An aspartate sits on a short strand of the target, with a loop bearing a glutamate and an arginine just before it and two more arginines on the strands beyond. This site belongs to a DUF6578 domain-containing protein from Micropruina sp., and the binder is a nanobody.

Target sequence: MTVEIVVGGWEHECCGPEIRLNDIVRWDVRAGADGVRHATHHQVEDVSGTVRGRVAELALLDQATGGRIPIDRVPSGGALVGNQAADDPMVTRLDTGETVRLSGAAQFLVCVQPG

Starting nanobody: QVQLVESGGGLVQTGGSLRLSCAASGRTSSLKVMGWFRQAPGKEREFVSSIEWSDGTTFYANSVKGRFTISRDNAKNTVYLQMNSLKAEDTAVYYCAADKGSVVVINRPDAYVYWGQGTQVTVSS

Computed backbone of the complex, before any changes:
Amino acid sequence: MTVEIVVGGWEHECCGPEIRLNDIVRWDVRAGADGVRHATHHQVEDVSGTVRGRVAELALLDQATGGRIPIDRVPSGGALVGNQAADDPMVTRLDTGETVRLSGAAQFLVCVQPG
Amino acid sequence: QVQLVESGGGLVQTGGSLRLSCAASGRTSSLKVMGWFRQAPGKEREFVSSIEWSDGTTFYANSVKGRFTISRDNAKNTVYLQMNSLKAEDTAVYYCAADKGSVVVINRPDAYVYWGQGTQVTVSS
């Protein structure tokens, strides 16, 4: 059983870390209008809970279709916007093996297995 | 500013036990997580265990699960790592780490701002 978290936007661009499969995460989240959990770093008063566990799946969200493209990692916010970062904005699509360069507009789904 | 001081390291035989302590001082009221990392010669620092300050939720690396127990004493701002059934591969410098911010990826060293100087644990046969 996994919990799904949307990662992206200005909060990720500012201060969001690289996220890899099997990382152990703790994430303050807010509920969006649709009930979807969104990661938050800065909006403490909007926090509705904390998700903790192991990253089991990562996906790039296709905003045009609402579909999910499985990927190997979520780049740090710094890498996505071209700031100094230890990592880069390249991800590998797990369904095709292709490497794709992403930008700050990208949004991600992080699936966490609790415990 | 937060200062972390480890203690309790030493030499111990395989199968033995050791208890590490990490005392936090300074502006500790906003700490959210404390944990332990270790580094063997020629290897990168690796995650051992962490504990959430607010509710005591714990995490363990698979290599230590069932053998190590992390605990806390909020009154003393101290975290403990009880290490049982020690093996030669547990030999390393053990570092205490802590953070006050939103720590997202707790198993990576770059998630932590505050570090102790380390305490050596040596497991011999």
């Amino acid at each position: 059983m996994t919990v799904e978290i949307v990662v992206g936007g200005w909060e990720h661009e500012c201060c969001g870390p690289e996220i890899r499969l099997n990382d152990i995460v703790r994430w303050d989240v807010r509920a969006g209008a649709d009930g979807v959990r969104h990661a938050t770093h800065h909006q403490v008063e909007d926090v509705s809970g904390t998700v903790r566990g192991r990253v089991a799946e990562l996906a790039l969200l296709d905003q045009a279709t609402g579909g999910r493209i499985p990927i190997d990692r979520v780049p740090s916010g710094g890498a996505l916007v071209g700031n100094q970062a230890a990592d880069d904005p390249m991800v590998t699509r797990l369904d095709t093996g292709e490497t794709v360069r992403l930008s700050g507009a990208a949004q991600f789904l992080v699936c966490v297995q609790p415990g | 500013q937060v200062q972390l001081v480890e203690s309790g390291g030493g030499l111990v035989q395989t199968g033995g036990s050791l208890r590490l302590s990490c005392a936090a001082s300074g502006r500790t009221s906003s700490l959210k997580v404390m944990g332990w990392f270790r580094q063997a010669p020629g290897k990168e620092r690796e995650f051992v265990s962490s504990i959430e300050w607010s509710d005591g939720t714990t995490f363990y690396a698979n290599s230590v699960k069932g053998r190590f127990t992390i605990s806390r004493d909020n009154a003393k701002n101290t975290v403990y790592l009880q290490m049982n059934s020690l093996k030669a591969e547990d030999t390393a410098v053990y570092y205490c780490a802590a953070d006050k911010g939103s720590v997202v990826v707790i198993n990576r060293p770059d998630a932590y701002v505050y570090w102790g100087q380390g305490t050596q644990v040596t497991v011999s046969s």

All structures and changes in binding here are predicted, not measured. Numbering runs sequentially along each chain, not by an antibody scheme.

That aspartate, target Asp23, meets Val105, Asn107 and Arg108 of the binder's CDR3 loop. Binder residues 104 and 106 pair backbone to backbone with target Arg26 and Ile24, while the acidic CDR2 loop faces target Arg26 and Arg52. Every swap is in the binder, and each mutant is built on the running best.

## Mutant 1

The mutant with aspartate 55 to glutamate and threonine 57 to isoleucine should bind more avidly than the starting design. In CDR2, position 55 gives up its salt bridge to target Arg52, but Ile57 and Glu52 now rest against that arginine. Better packing may outweigh the lost charge pair. Both swaps carry forward.

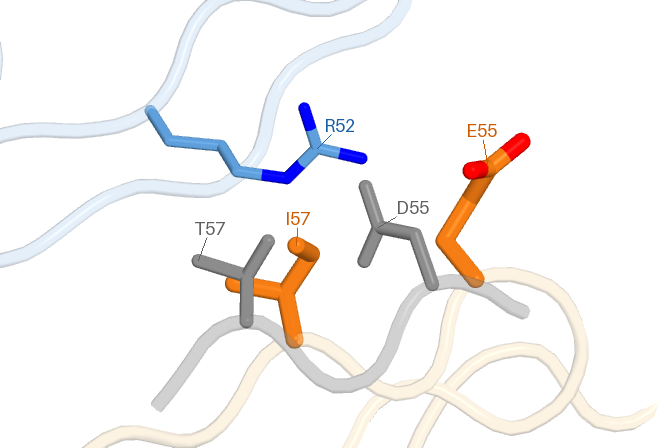
Threonine 57 to isoleucine and aspartate 55 to glutamate beside target Arg52, with old side chains gray, new ones orange and target residues blue. Throughout, dashed lines are the polar contacts of just the one model drawn; some don't hold up in repeat predictions, and the text doesn't count them.

## Mutant 2

Combining glutamate 55 to asparagine, isoleucine 106 to leucine, asparagine 107 to isoleucine and arginine 108 to serine is predicted to disfavor binding strongly. No reliable bound structure emerges, perhaps because both polar partners of target Asp23 are gone.

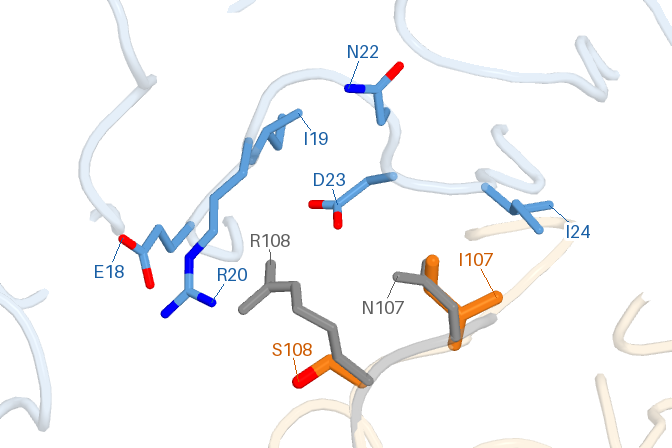
Arginine 108 to serine and asparagine 107 to isoleucine, laid onto the earlier pose near target Glu18 and Asp23.

## Mutant 3

Versus the running best, glutamate 55 to methionine, isoleucine 57 to glutamate, isoleucine 106 to leucine and arginine 108 to leucine should bind far worse. The binder's placement is uncertain, but leucine cannot replace Arg108's salt bridges to target Glu18 and Asp23.

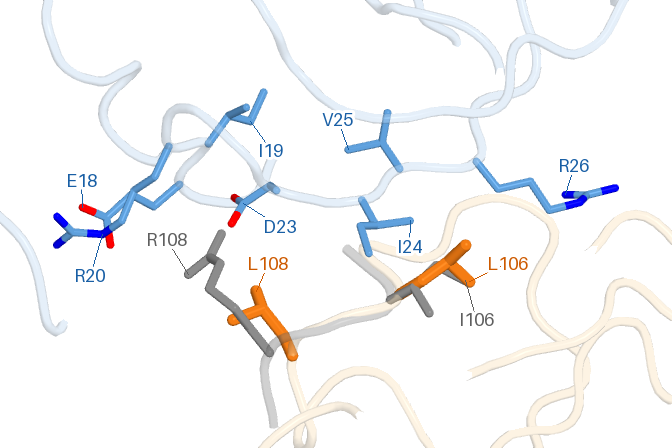
Isoleucine 106 to leucine and arginine 108 to leucine near target Glu18, Asp23 and Ile24.

## Mutant 4

My guess is that serine 102 to alanine, valine 104 to threonine, isoleucine 106 to valine and arginine 108 to lysine weaken predicted binding. Positions 102 and 104 keep their contacts, while the shorter Val106 no longer reaches target Arg26. Lys108 retains both salt bridges but loses the packing and backbone hydrogen bond with target Glu18, so charge alone may not suffice.

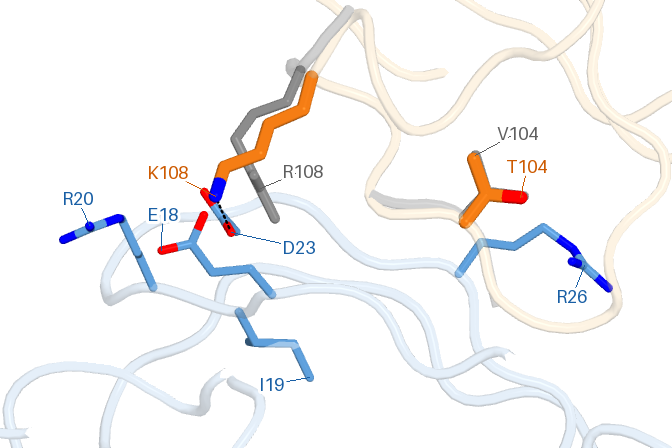
Arginine 108 to lysine and valine 104 to threonine near target Glu18, Asp23 and Arg26.

## Mutant 5

Serine 102 to aspartate, valine 103 to histidine, isoleucine 106 to phenylalanine and asparagine 107 to glycine seem to diminish modelled affinity sharply. The complex cannot be placed with confidence. Glycine has no side chain to offer target Asp23, and phenylalanine may crowd the paired strands.

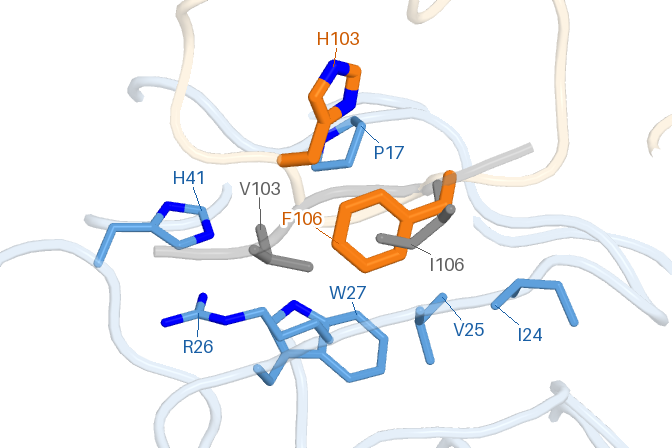
Isoleucine 106 to phenylalanine and valine 103 to histidine near target Pro17, Ile24 and Trp27.

## Mutant 6

With glutamate 55 to aspartate and arginine 108 to isoleucine, the predicted grip loosens greatly. Asp55 recovers its salt bridge to target Arg52, but Ile108 abandons target Glu18 and only grazes Asp23. Leaving those two acids without their positive partner probably costs more than CDR2 regains.

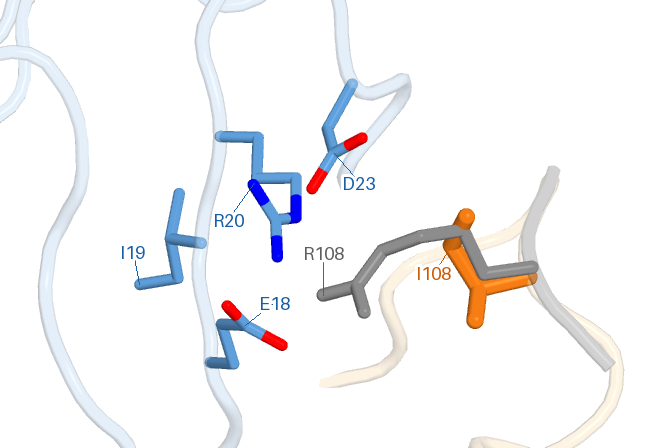
Arginine 108 to isoleucine near target Glu18, Arg20 and Asp23.

## Mutant 7

The mutant with lysine 32 to tyrosine and asparagine 107 to lysine should bind much less avidly. In CDR1, Tyr32 turns a like-charge encounter with target Arg26 into a hydrogen bond. Lys107, however, loses hydrogen bonds to target Asp23 and the Ile24 backbone, suggesting that a short amide fits there better than a long positive side chain.

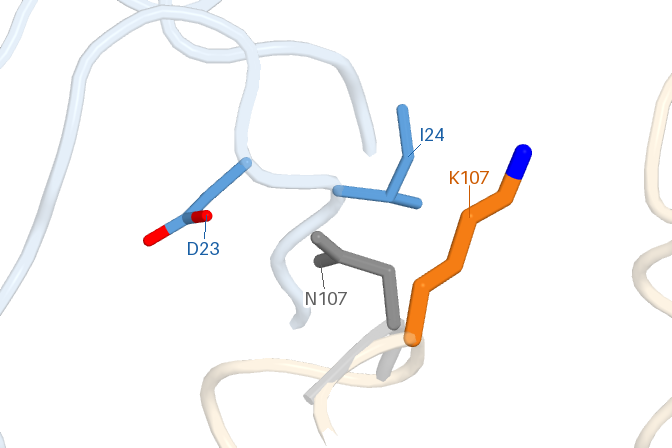
Asparagine 107 to lysine near target Asp23 and Ile24.

## Mutant 8

Valine 105 to arginine with arginine 108 to threonine is expected to disfavor binding heavily. Arg105 takes over the bonds to target Asp23 and the Glu18 backbone, though it too lies near positive Arg20, and Thr108 makes no lasting contact. The arginine apparently cannot simply be relocated.

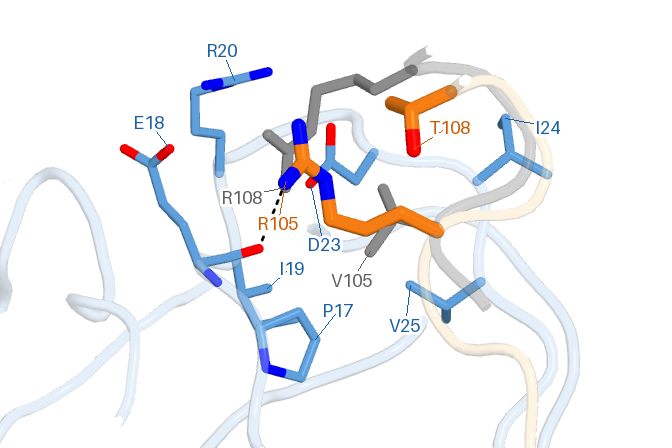
Valine 105 to arginine and arginine 108 to threonine near target Glu18, Arg20 and Asp23.

## Mutant 9

Versus the running best, valine 105 to tryptophan with asparagine 107 to valine should bind far worse. No dependable arrangement is found. Tryptophan may be too large beside target Pro17 and Asp23, and valine lacks asparagine's hydrogen-bonding amide.

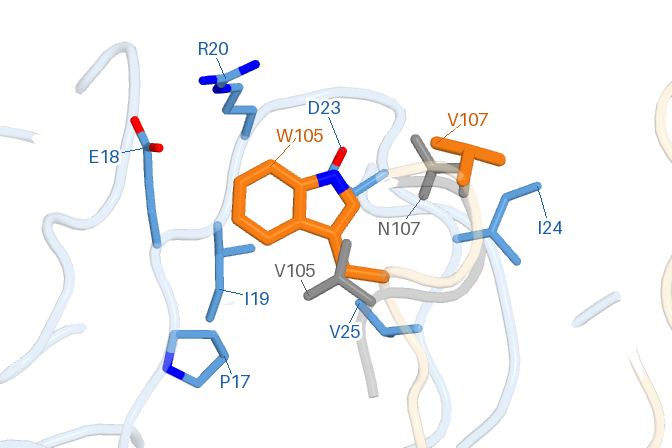
Valine 105 to tryptophan and asparagine 107 to valine, laid onto the earlier pose near target Pro17 and Asp23.

## Mutant 10

My guess is that valine 103 to lysine, valine 104 to glycine, valine 105 to isoleucine and proline 109 to glycine strengthen predicted binding. Lys103 stays against target Pro17 and trades packing with Trp27 and His41 for a backbone hydrogen bond to Trp27. Gly104 preserves the strand pairing, which needs no side chain, and Ile105 covers the same target residues as valine.

Gly109 stays off the target, while Asn107 shifts a hydrogen bond from target Asp23 to the Asn22 backbone. The glycines may let the loop settle, but no single swap can be credited. All four carry forward.

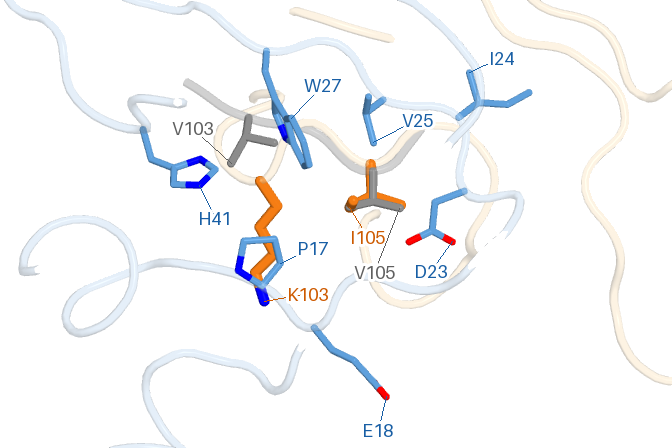
Valine 105 to isoleucine and valine 103 to lysine near target Pro17, Asp23 and Trp27.

## Mutant 11

Tryptophan 53 to leucine with isoleucine 57 to threonine seems to enhance modelled affinity. Position 53 makes no stable contact either way, and Thr57 still leans on target Arg52, so isoleucine is not required there. The benefit may be indirect: Glu55 gains a salt bridge to target Arg26, and Ile106 now meets target Val25. Both swaps carry forward.

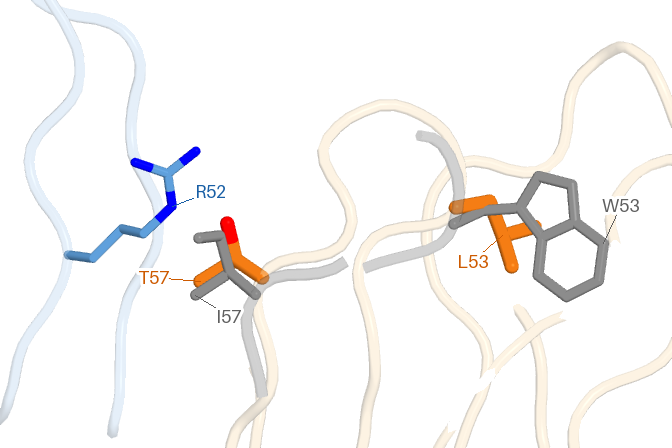
Isoleucine 57 to threonine and tryptophan 53 to leucine, shown with target Arg52.

## Mutant 12

With isoleucine 106 to leucine and asparagine 107 to methionine, the predicted grip loosens markedly. Leu106 keeps isoleucine's contacts, whereas Met107 loses hydrogen bonds to the backbone of target Asn22 and Ile24. That is the likelier cause, although CDR2 also loses some packing against target Arg52.

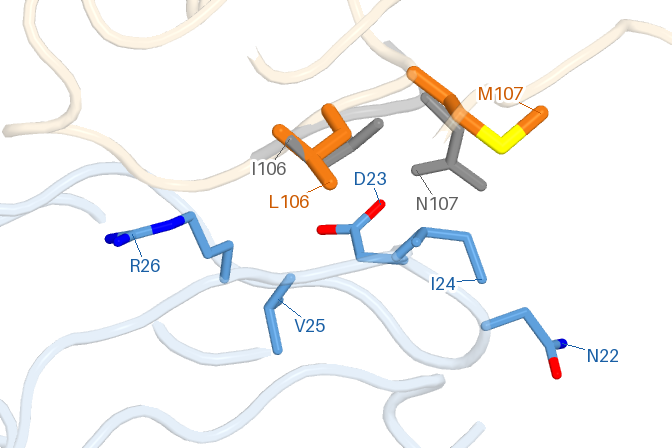
Isoleucine 106 to leucine and asparagine 107 to methionine near target Asn22, Asp23 and Ile24.

## Mutant 13

The mutant with glutamate 55 to methionine, lysine 103 to leucine, isoleucine 105 to tyrosine and aspartate 110 to glutamine should bind far less avidly. Leu103 and Tyr105 touch more of the target, but salt bridges vanish from position 55 to target Arg26 and Arg52, and from 110 to target Arg20. Extra packing appears a poor substitute.

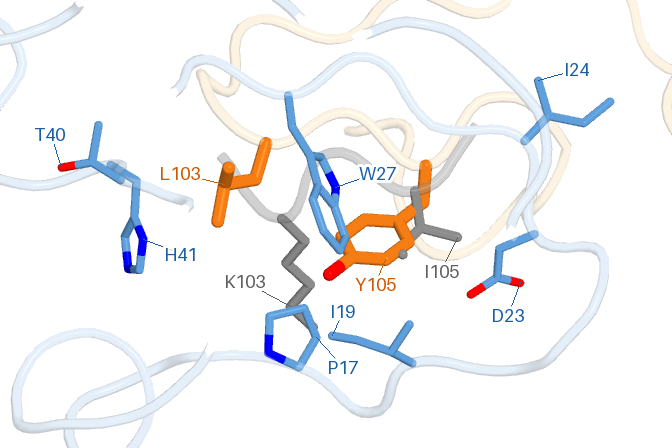
Isoleucine 105 to tyrosine and lysine 103 to leucine near target Pro17, Trp27 and His41.

## Mutant 14

Within CDR3, lysine 103 to isoleucine, glycine 104 to valine, isoleucine 105 to proline and asparagine 107 to lysine are predicted to disfavor binding severely. The bound geometry is unclear. Proline may distort the pairing strand, and the amide at 107 is again missing.

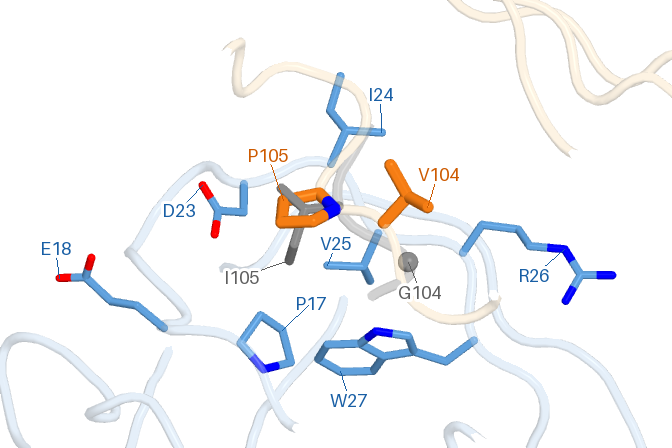
Isoleucine 105 to proline and glycine 104 to valine, laid onto the earlier pose near target Pro17 and Arg26.

## Mutant 15

Versus the running best, threonine 57 to serine, lysine 103 to proline, glycine 104 to serine and isoleucine 105 to arginine should bind much worse. Both serines and Arg105 add hydrogen bonds, yet Pro103 leaves target Pro17 and Trp27, and Arg105 no longer lies against target Asp23. Close fit may matter more than added polar contacts.

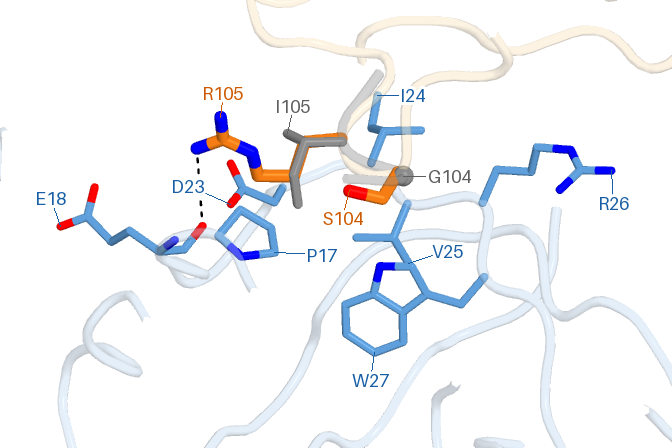
Isoleucine 105 to arginine and glycine 104 to serine near target Pro17, Glu18 and Trp27.

## Mutant 16

My guess is that lysine 32 to leucine with arginine 108 to serine greatly weakens predicted binding. Position 32 has no firm contact before or after. Ser108 forfeits the bonds to target Asp23 and the Glu18 backbone, which points once more to the missing arginine.

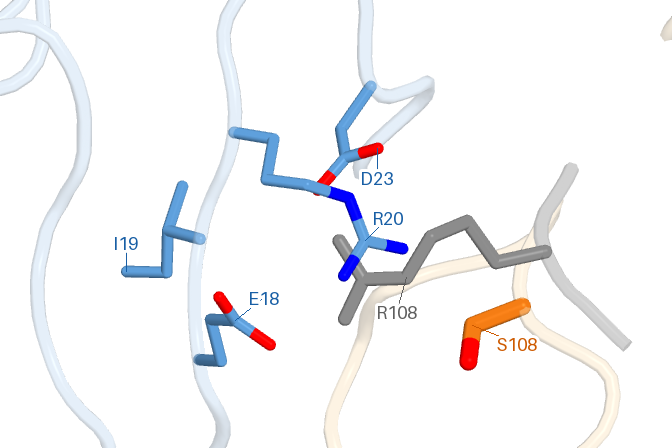
Arginine 108 to serine near target Glu18, Arg20 and Asp23.

## Mutant 17

Lysine 103 to valine with glycine 104 to lysine seems to diminish computed affinity steeply. Lys104 keeps the strand pairing and picks up target Trp27, but Val103 loses target Pro17 and Ile106 loses target Val25. Valine reaches Pro17 in earlier designs, so the bulk at 104 may be shifting the loop.

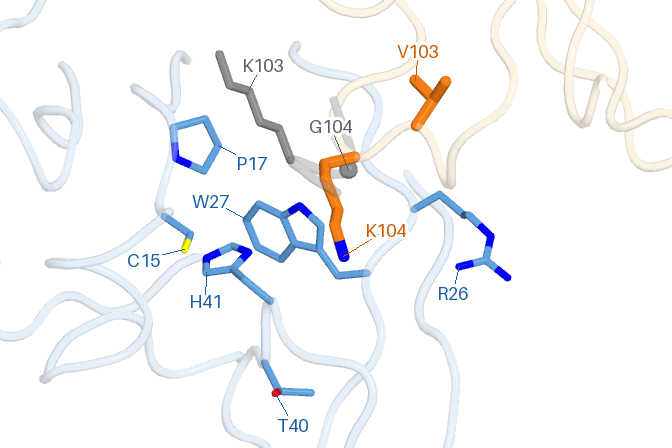
Glycine 104 to lysine and lysine 103 to valine near target Pro17, Arg26 and Trp27.

## The resulting design

Mutant 11 is the best overall, with a confidently modelled interface and far better predicted binding than the start. It carries Leu53, Glu55, Lys103, Gly104, Ile105 and Gly109, with position 57 back at threonine.

Final nanobody: QVQLVESGGGLVQTGGSLRLSCAASGRTSSLKVMGWFRQAPGKEREFVSSIELSEGTTFYANSVKGRFTISRDNAKNTVYLQMNSLKAEDTAVYYCAADKGSKGIINRGDAYVYWGQGTQVTVSS

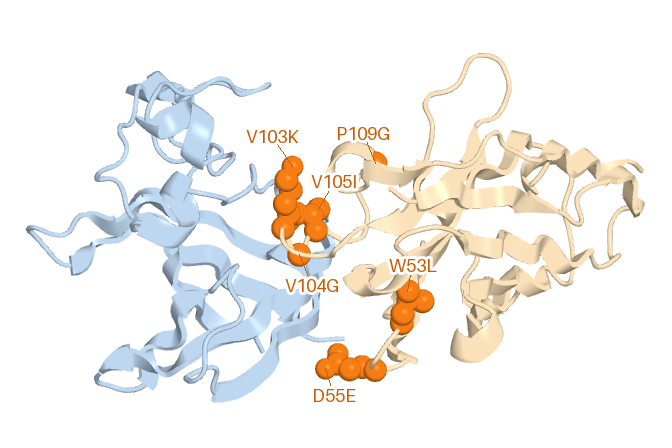
The final complex, with the target pale blue, the binder pale orange and side chains that differ from the start as orange spheres.

Every mutant combines swaps, so preferences at single positions are inferences. The predictions favor a CDR3 that pairs with the target strand through Gly104 and Ile106, with Lys103 and a moderately sized, branched hydrophobic residue at 105 against target Pro17. Most consistently, they favor Asn107, whose amide bonds to the target backbone, and Arg108, which links target Asp23 and Glu18. They also favor acids at binder positions 52, 55 and 110 facing the target's arginines, supported by packing from Thr57 and Phe59.

They argue against replacing Ile106, Asn107 or Arg108, even conservatively, against aromatics, arginine or proline at 105, and against trading salt bridges for hydrophobic bulk.